User: The target is a DUF1579 domain-containing protein from Mucilaginibacter sp. OK268: MQIKLGIISILLMINTLNIQAQNAITPTTVPAMASFLEGSWQGEGEFTNGRKIAAKATFHLSLDSCWLSYTHEDRLPNTYKALSMWSIDRSKPSFSATIFDNFRGNRTFVGINTNPDLIILSRKDETKPQQTFERFRYMLIDKNHFQMSYERSLDGQSWKTIDTLLFKRE
The starting design is a 79-residue minibinder: DLTEEELKKILEKASKLVKPTYEKEGKVHPKKVRLFKENDKTVKVVIEFQVEPKNGEPPYTITMVFEKINDEWKPTDLP

The predicted pose of the binder on its target:
């Protein structure tokens, strides 16, 4: 009975909320993903411990659509700011993303456009003595909303959520 | 579609992969499962676990994604 109740609860939680979104609104190419993101977005969310986050994100296709520039600015009390350049290549399902930030960071991620996520940016974190990984997940919700999560991992397969923001198109 | 028996097997496999690392920190239990269909034959399964730390820190989520490769459910590697 206890196992059945757990399985039933899990199955009730697996309802198909994302099936229509995946088929109707998820861009299937890097250029289409970039076109979807272009514009300005306001984000609100929280760290895992419940502390609030708010941010502005602005995406702009530049350099003859060869690059997607991306500015991310947290609102106080958070002070994180970043400028990123994402390569756009029509012939590839993956791209590179370089992120510069106001803590003197210069990080390069491998990006892919894949389901269930609109985009995943991932890299191995070489600043740690033990193998660790970090990634940003951008999950499309609808044409005017995406969710962004920052995650870390010790094995590259199981990912701990650090914070999550819901972005709304301005 | 994914059967209940297949989901149970995925959850067991996910638990075996997650628990060695995170049970050291606290109780680990499945929290949420989401299904994504890319076409009639291709399904990805997202498993979310909750970790309740022993030290009184707030609970946190661990996520894994599974896909079917050669009739076997396997976790997705980094891109």
């Amino acid at each position: 009975m206890q196992i059945k109740l757990g399985i039933i609860s899990i199955l009730l939680m697996i309802n198909t909320l994302n099936i229509q979104a995946q088929n109707a609104i998820t861009p299937t190419t890097v250029p289409a993903m970039a076109s979807f993101l272009e514009g300005s977005w306001q984000g609100e969310g929280e760290f895992t411990n419940g502390r609030k986050i708010a941010a502005k994100a602005t995406f702009h296709l530049s350099l003859d659509s060869c690059w997607l520039s991306y500015t991310h600015e947290d609102r106080l009390p958070n002070t994180y700011k970043a400028l990123s350049m994402w390569s756009i290549d029509r012939s590839k399902p993956s791209f590179s993303a370089t992120i510069f930030d106001n803590f003197r960071g210069n990080r390069t991620f491998v990006g892919i456009n894949t389901n269930p996520d609109l985009i995943i940016l991932s890299r191995k974190d070489e600043t740690k003595p033990q193998q660790t990984f970090e990634r940003f997940r951008y999950m499309l919700i609808d044409k005017n909303h995406f969710q962004m999560s920052y995650e870390r991992s010790l094995d590259g397969q199981s990912w701990k959520t650090i914070d999550t923001l819901l972005f709304k198109r301005e | 579609d994914l059967t209940e028996e297949e989901l149970k097997k995925i959850l067991e496999k996910a638990s075996k992969l997650v628990k060695p690392t995170y049970e050291k920190e606290g109780k680990v239990h499945p929290k949420k499962v989401r299904l994504f269909k890319e076409n009639d034959k291709t399904v990805k399964v997202v498993i979310e676990f909750q970790v309740e730390p022993k030290n009184g820190e707030p609970p946190y989520t661990i996520t894994m994604v599974f896909e079917k490769i050669n009739d076997e459910w396997k976790p997705t590697d980094l891109p």
Where do they meet?

Advisor: The binder's third strand pairs with the target's backbone at W159 and T161, while its first two strands reach target N115 and M139. All structures and outcomes here are computed, with no affinity measured. Each mutant is made from the best design so far, the incumbent, and compared with it.

User: Does Y60W, T61S, M64V represent an improvement?

Advisor: No, a predicted regression. Binder Y60 lies against target K160, T61 pairs with target T161, and M64 touches target Q157 and S158. The mutant has no reliable pose, so the cause is unclear.

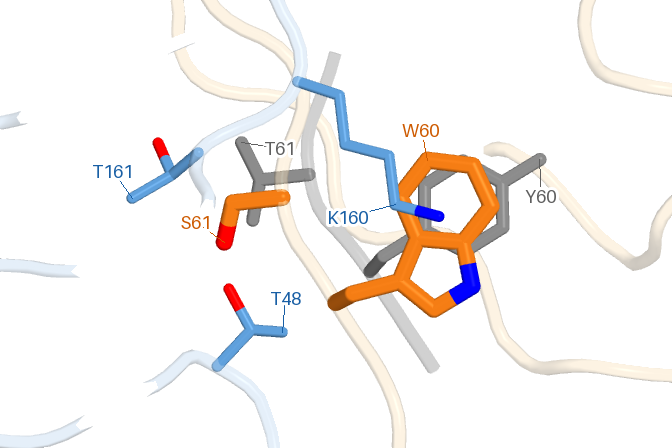
T61S and Y60W near target T48, K160 and T161, with old side chains gray, new ones orange and target residues blue. Only one of the repeated predictions is pictured each time, with dashes for its possible hydrogen bonds; a bond that most other predictions lack is treated as absent in the text.

User: How would E4Y with P59G change the interaction?

Advisor: It would be expected to weaken it. The original residues only graze target L11 and T48, respectively, which hardly explains the mutant's uncertain placement.

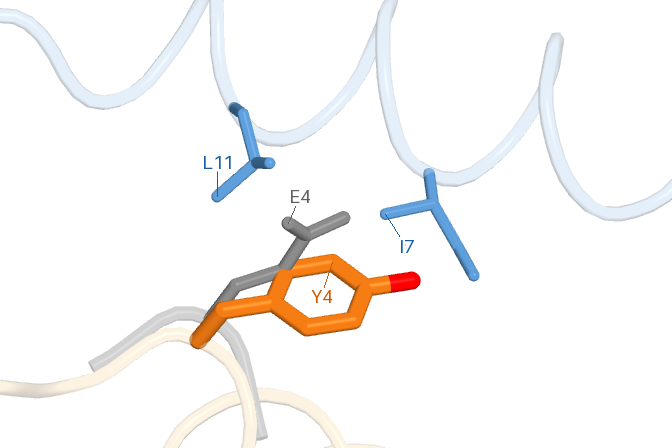
E4Y laid onto the incumbent's pose, near target I7 and L11.

User: Could Y22W boost binding?

Advisor: Yes, a gain is predicted, making this the incumbent. Tyrosine only brushes target S158, whereas tryptophan packs against target L154, S158 and K160 and hydrogen-bonds to S158. Its larger ring plausibly fills that space better. As the pose shifts, binder T21 meets target L154 and binder R34 leaves the like-charged target R137, though contacts with target N115 and P116 are lost.

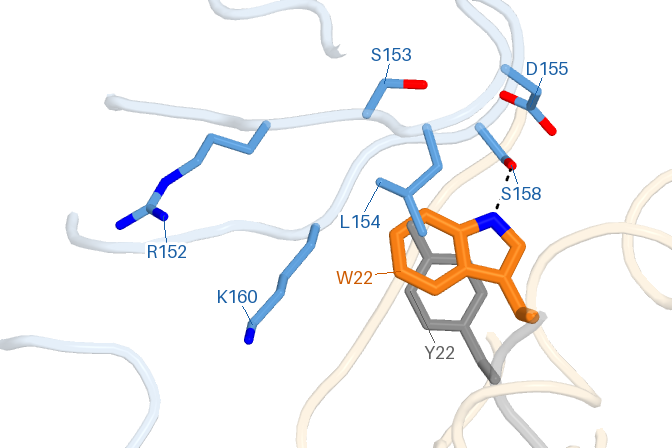
Y22W among target S153, L154, S158 and K160.

User: Is E12Y with F36K an improvement?

Advisor: No, a large predicted regression. Neither original residue holds a steady target contact, and the mutant cannot be placed confidently, so contacts offer no explanation.

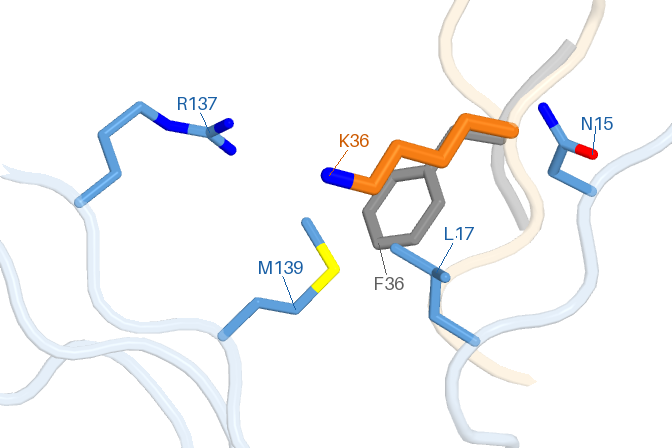
F36K laid onto the incumbent's pose, near target N15, L17, R137 and M139.

User: What would T21A with L78A do?

Advisor: It would greatly strengthen predicted binding, and both substitutions carry forward. Binder position 21 keeps target L154 but lets go of D155, while position 78 trades a glancing contact with target I112 for others with N115, L118 and R137. In the shifted pose, binder W22 reaches target S153 and binder D77 forms a salt bridge with target R135. Smaller side chains may allow closer seating, but neither can be credited alone.

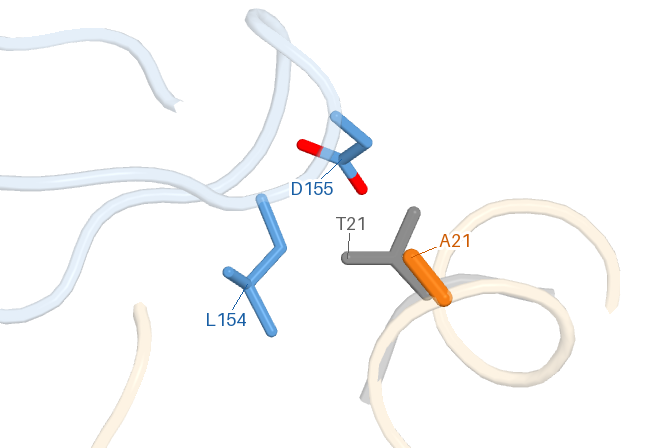
T21A near target L154 and D155, with the old binder laid onto the new pose.

User: Could F36T, Y60D, T76L boost binding?

Advisor: No, predicted binding falls, even though binder D60 adds a salt bridge to the existing contact with target K160. Binder positions 36 and 76 have no steady partner before or after. The pose shifts, moving binder A21 from target L154 to D155. A new charge pair does not guarantee a better design.

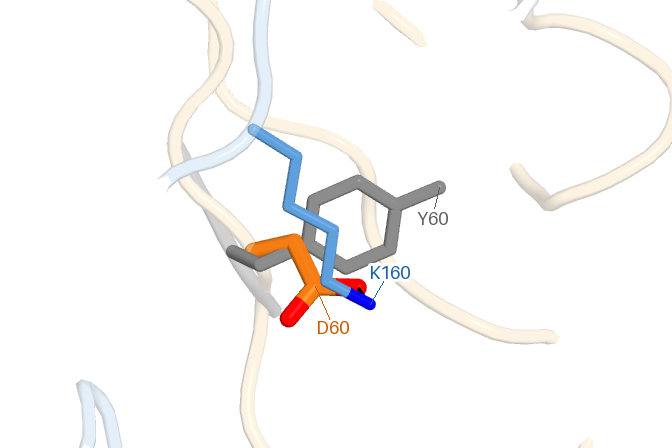
Y60D beside target K160.

User: Does A21I with K44Y improve on the incumbent?

Advisor: No, it is predicted to be far worse, with no dependable pose. Binder A21 rests on target L154, and K44 skims target N115. Isoleucine might crowd L154, but its effect is not isolated.

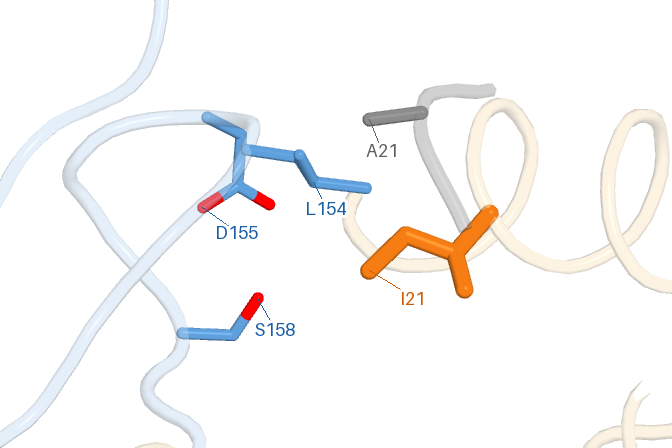
A21I laid onto the incumbent's pose, near target L154, D155 and S158.

User: How would E38R, N39Q, K44Y change things?

Advisor: They would strengthen the modelled interaction, and all three join the incumbent. At binder position 38, a hydrogen bond to target N115 gives way to packing on it and a salt bridge with target D117, an acid that should suit arginine better than glutamate. Binder position 39, previously without a steady partner, meets target I19, while Y44 still only skims N115. Binder P79 also gains a backbone hydrogen bond to target R137. The credit belongs to the set.

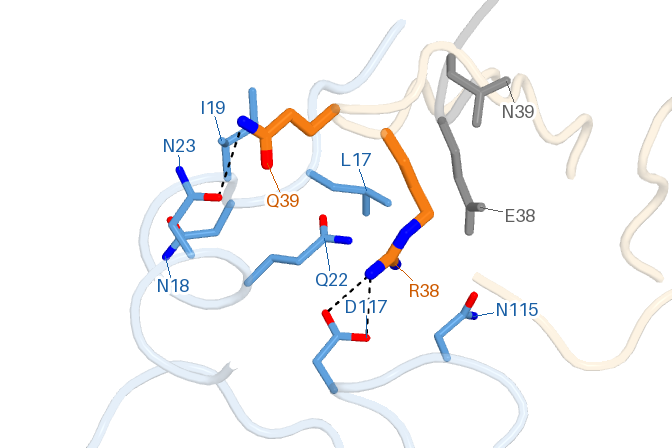
E38R and N39Q near target I19, N115 and D117.

User: Could L11F with R38A boost binding?

Advisor: No, it is expected to reduce it. Binder position 11 gains a contact with target I3, but alanine at 38 gives up both the packing on target N115 and the salt bridge with D117.

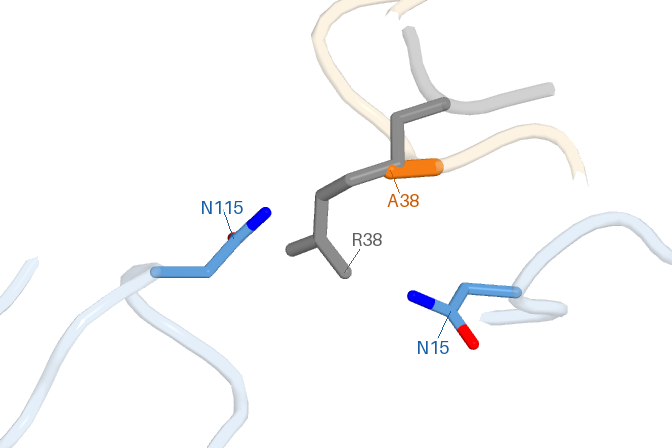
R38A near target N15 and N115, with the old binder laid onto the new pose.

User: Is L11F alone an improvement?

Advisor: No, predicted binding is about level, and the incumbent stays. Neither leucine nor phenylalanine holds a steady target contact here. This points to R38A as the cause of the previous loss.

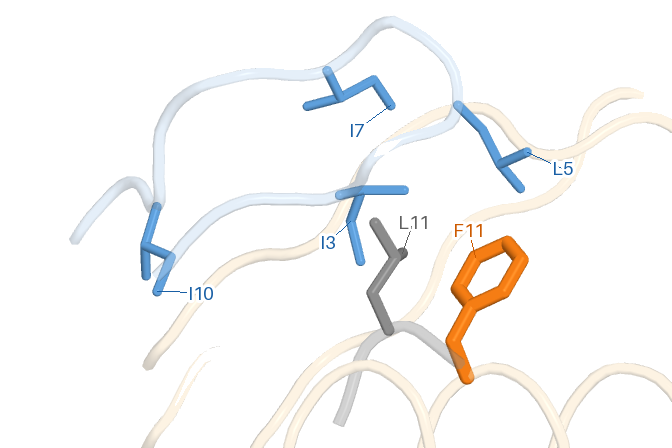
L11F near target I3, L5, I7 and I10.

User: How would W22N, R34K, R38L affect the interaction?

Advisor: They would weaken it sharply in the prediction, leaving no credible pose. The mutant replaces the tryptophan against target S153, L154 and S158, an arginine on target M13, and the arginine paired with target D117. Their separate costs are unknown.

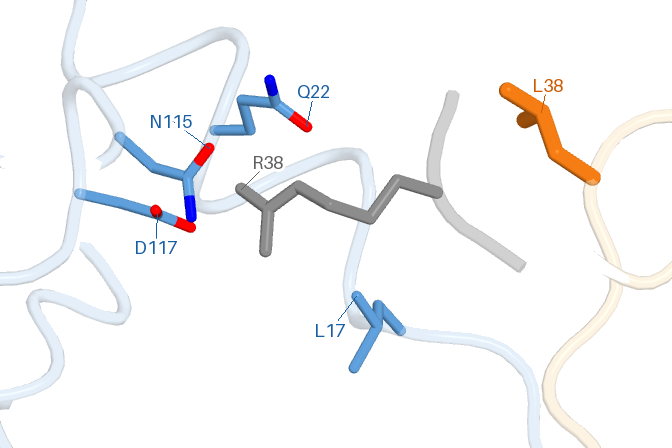
R38L laid onto the incumbent's pose, near target N115 and D117.

User: Could Y60F with D77A boost binding?

Advisor: No, a drop is predicted, in a different pose. Phenylalanine keeps tyrosine's contact with target K160. Binder position 77 loses its salt bridge with target R135 and backbone hydrogen bond to R137, and now just grazes target G156. The missing acid is a plausible, unproven cause.

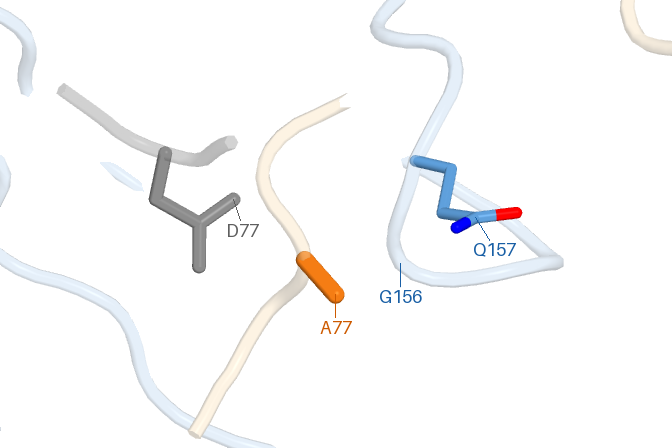
D77A near target G156 and Q157, with the old binder laid onto the new pose.

User: Does E12H with W22M represent an improvement?

Advisor: No, a large predicted regression, with no trustworthy pose. Binder E12 has no steady partner, so suspicion falls on W22M. Methionine lacks the broad ring that covers target S153 and L154, and the ring NH available to bond with S158.

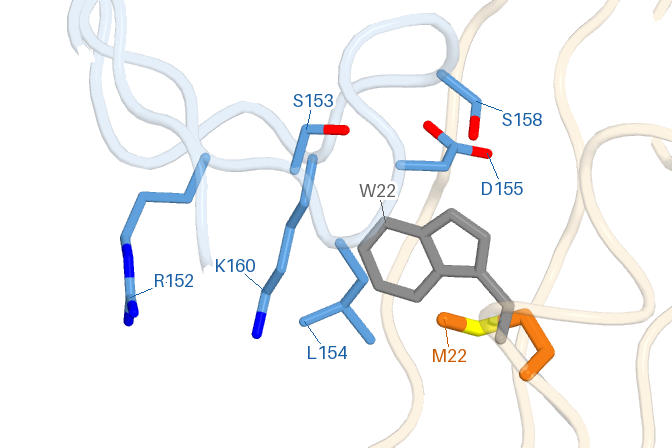
W22M laid onto the incumbent's pose, near target S153, L154 and S158.

User: What would E25H with Y44F do?

Advisor: It would weaken computed binding. Histidine, like glutamate, rests on target L154, while binder position 44 loses its light touch on target N115. The pose shifts and binder R38's salt bridge with target D117 breaks, which may account for the decline.

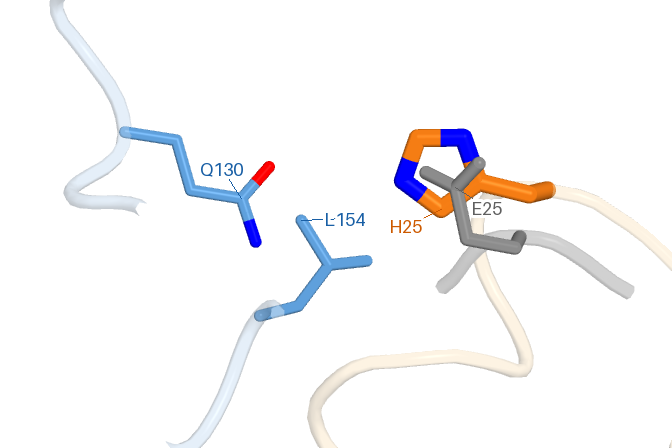
E25H near target Q130 and L154.

User: Could M64G boost binding?

Advisor: No, predicted binding falls. Methionine packs against target Q157 and S158, which glycine hardly reaches. Glycine may also loosen the binder strand that pairs with the target.

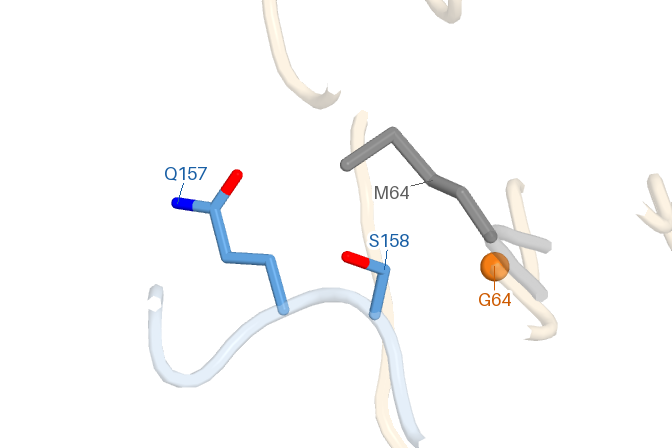
M64G beside target Q157 and S158.

User: Is E12Y, Y44W, T61V an improvement?

Advisor: No, a predicted regression. Binder Y12 gains contacts with target M1 and I3, and W44 packs more fully on target N115. Valine at 61, like threonine, only brushes target W159, K160 and T161. However, binder D77 loses its backbone hydrogen bond to target R137, which the added packing may not repay.

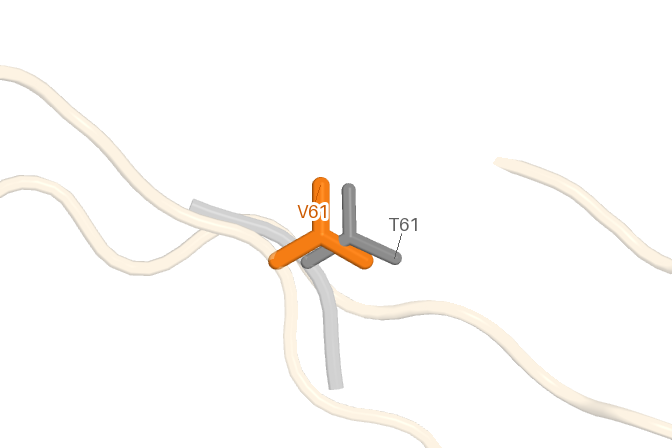
T61V, with no target residue close enough to be drawn.

User: Which design is best overall, and what does this target want?

Advisor: The best carries T21A, Y22W, E38R, N39Q, K44Y and L78A, and is predicted to bind far better than the start, with a confidently modelled interface: DLTEEELKKILEKASKLVKPAWEKEGKVHPKKVRLFKRQDKTVYVVIEFQVEPKNGEPPYTITMVFEKINDEWKPTDAP

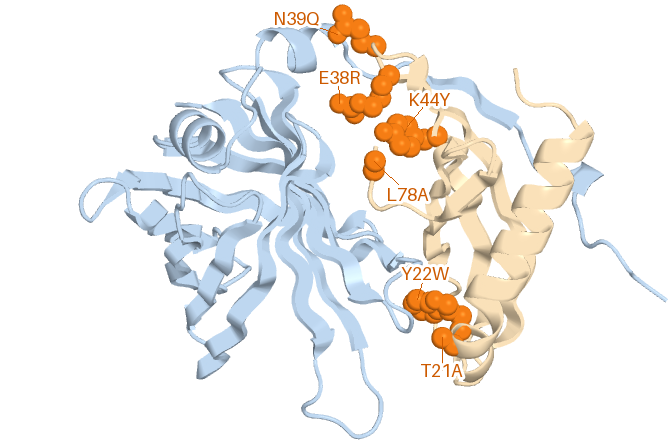
The final complex, target pale blue and binder pale orange, with side chains that differ from the start as orange spheres.

The predictions favor tryptophan at binder position 22, packing on target S153 and L154 and hydrogen-bonding to S158, with binder A21 and E25 also against L154. They favor keeping the third strand, where binder T63 pairs with target W159, binder Y60 and I62 cover target K160, and binder M64 supplies bulk against target Q157 and S158.

Complementary charges appear to secure the rest: arginine at binder 38 for target D117, and aspartate at binder 77 for target R135. Binder R34, F36 and Q39 add packing on target M13, N15 and I19, respectively.

The predictions argue against glycine at 64, smaller residues at 22, and removing the charge at 38 or 77, though only M64G among these losses is tested alone. The alanines at 21 and 78 are supported as a pair, and aromatics reaching for the target's N-terminus bring no predicted gain in these mutants.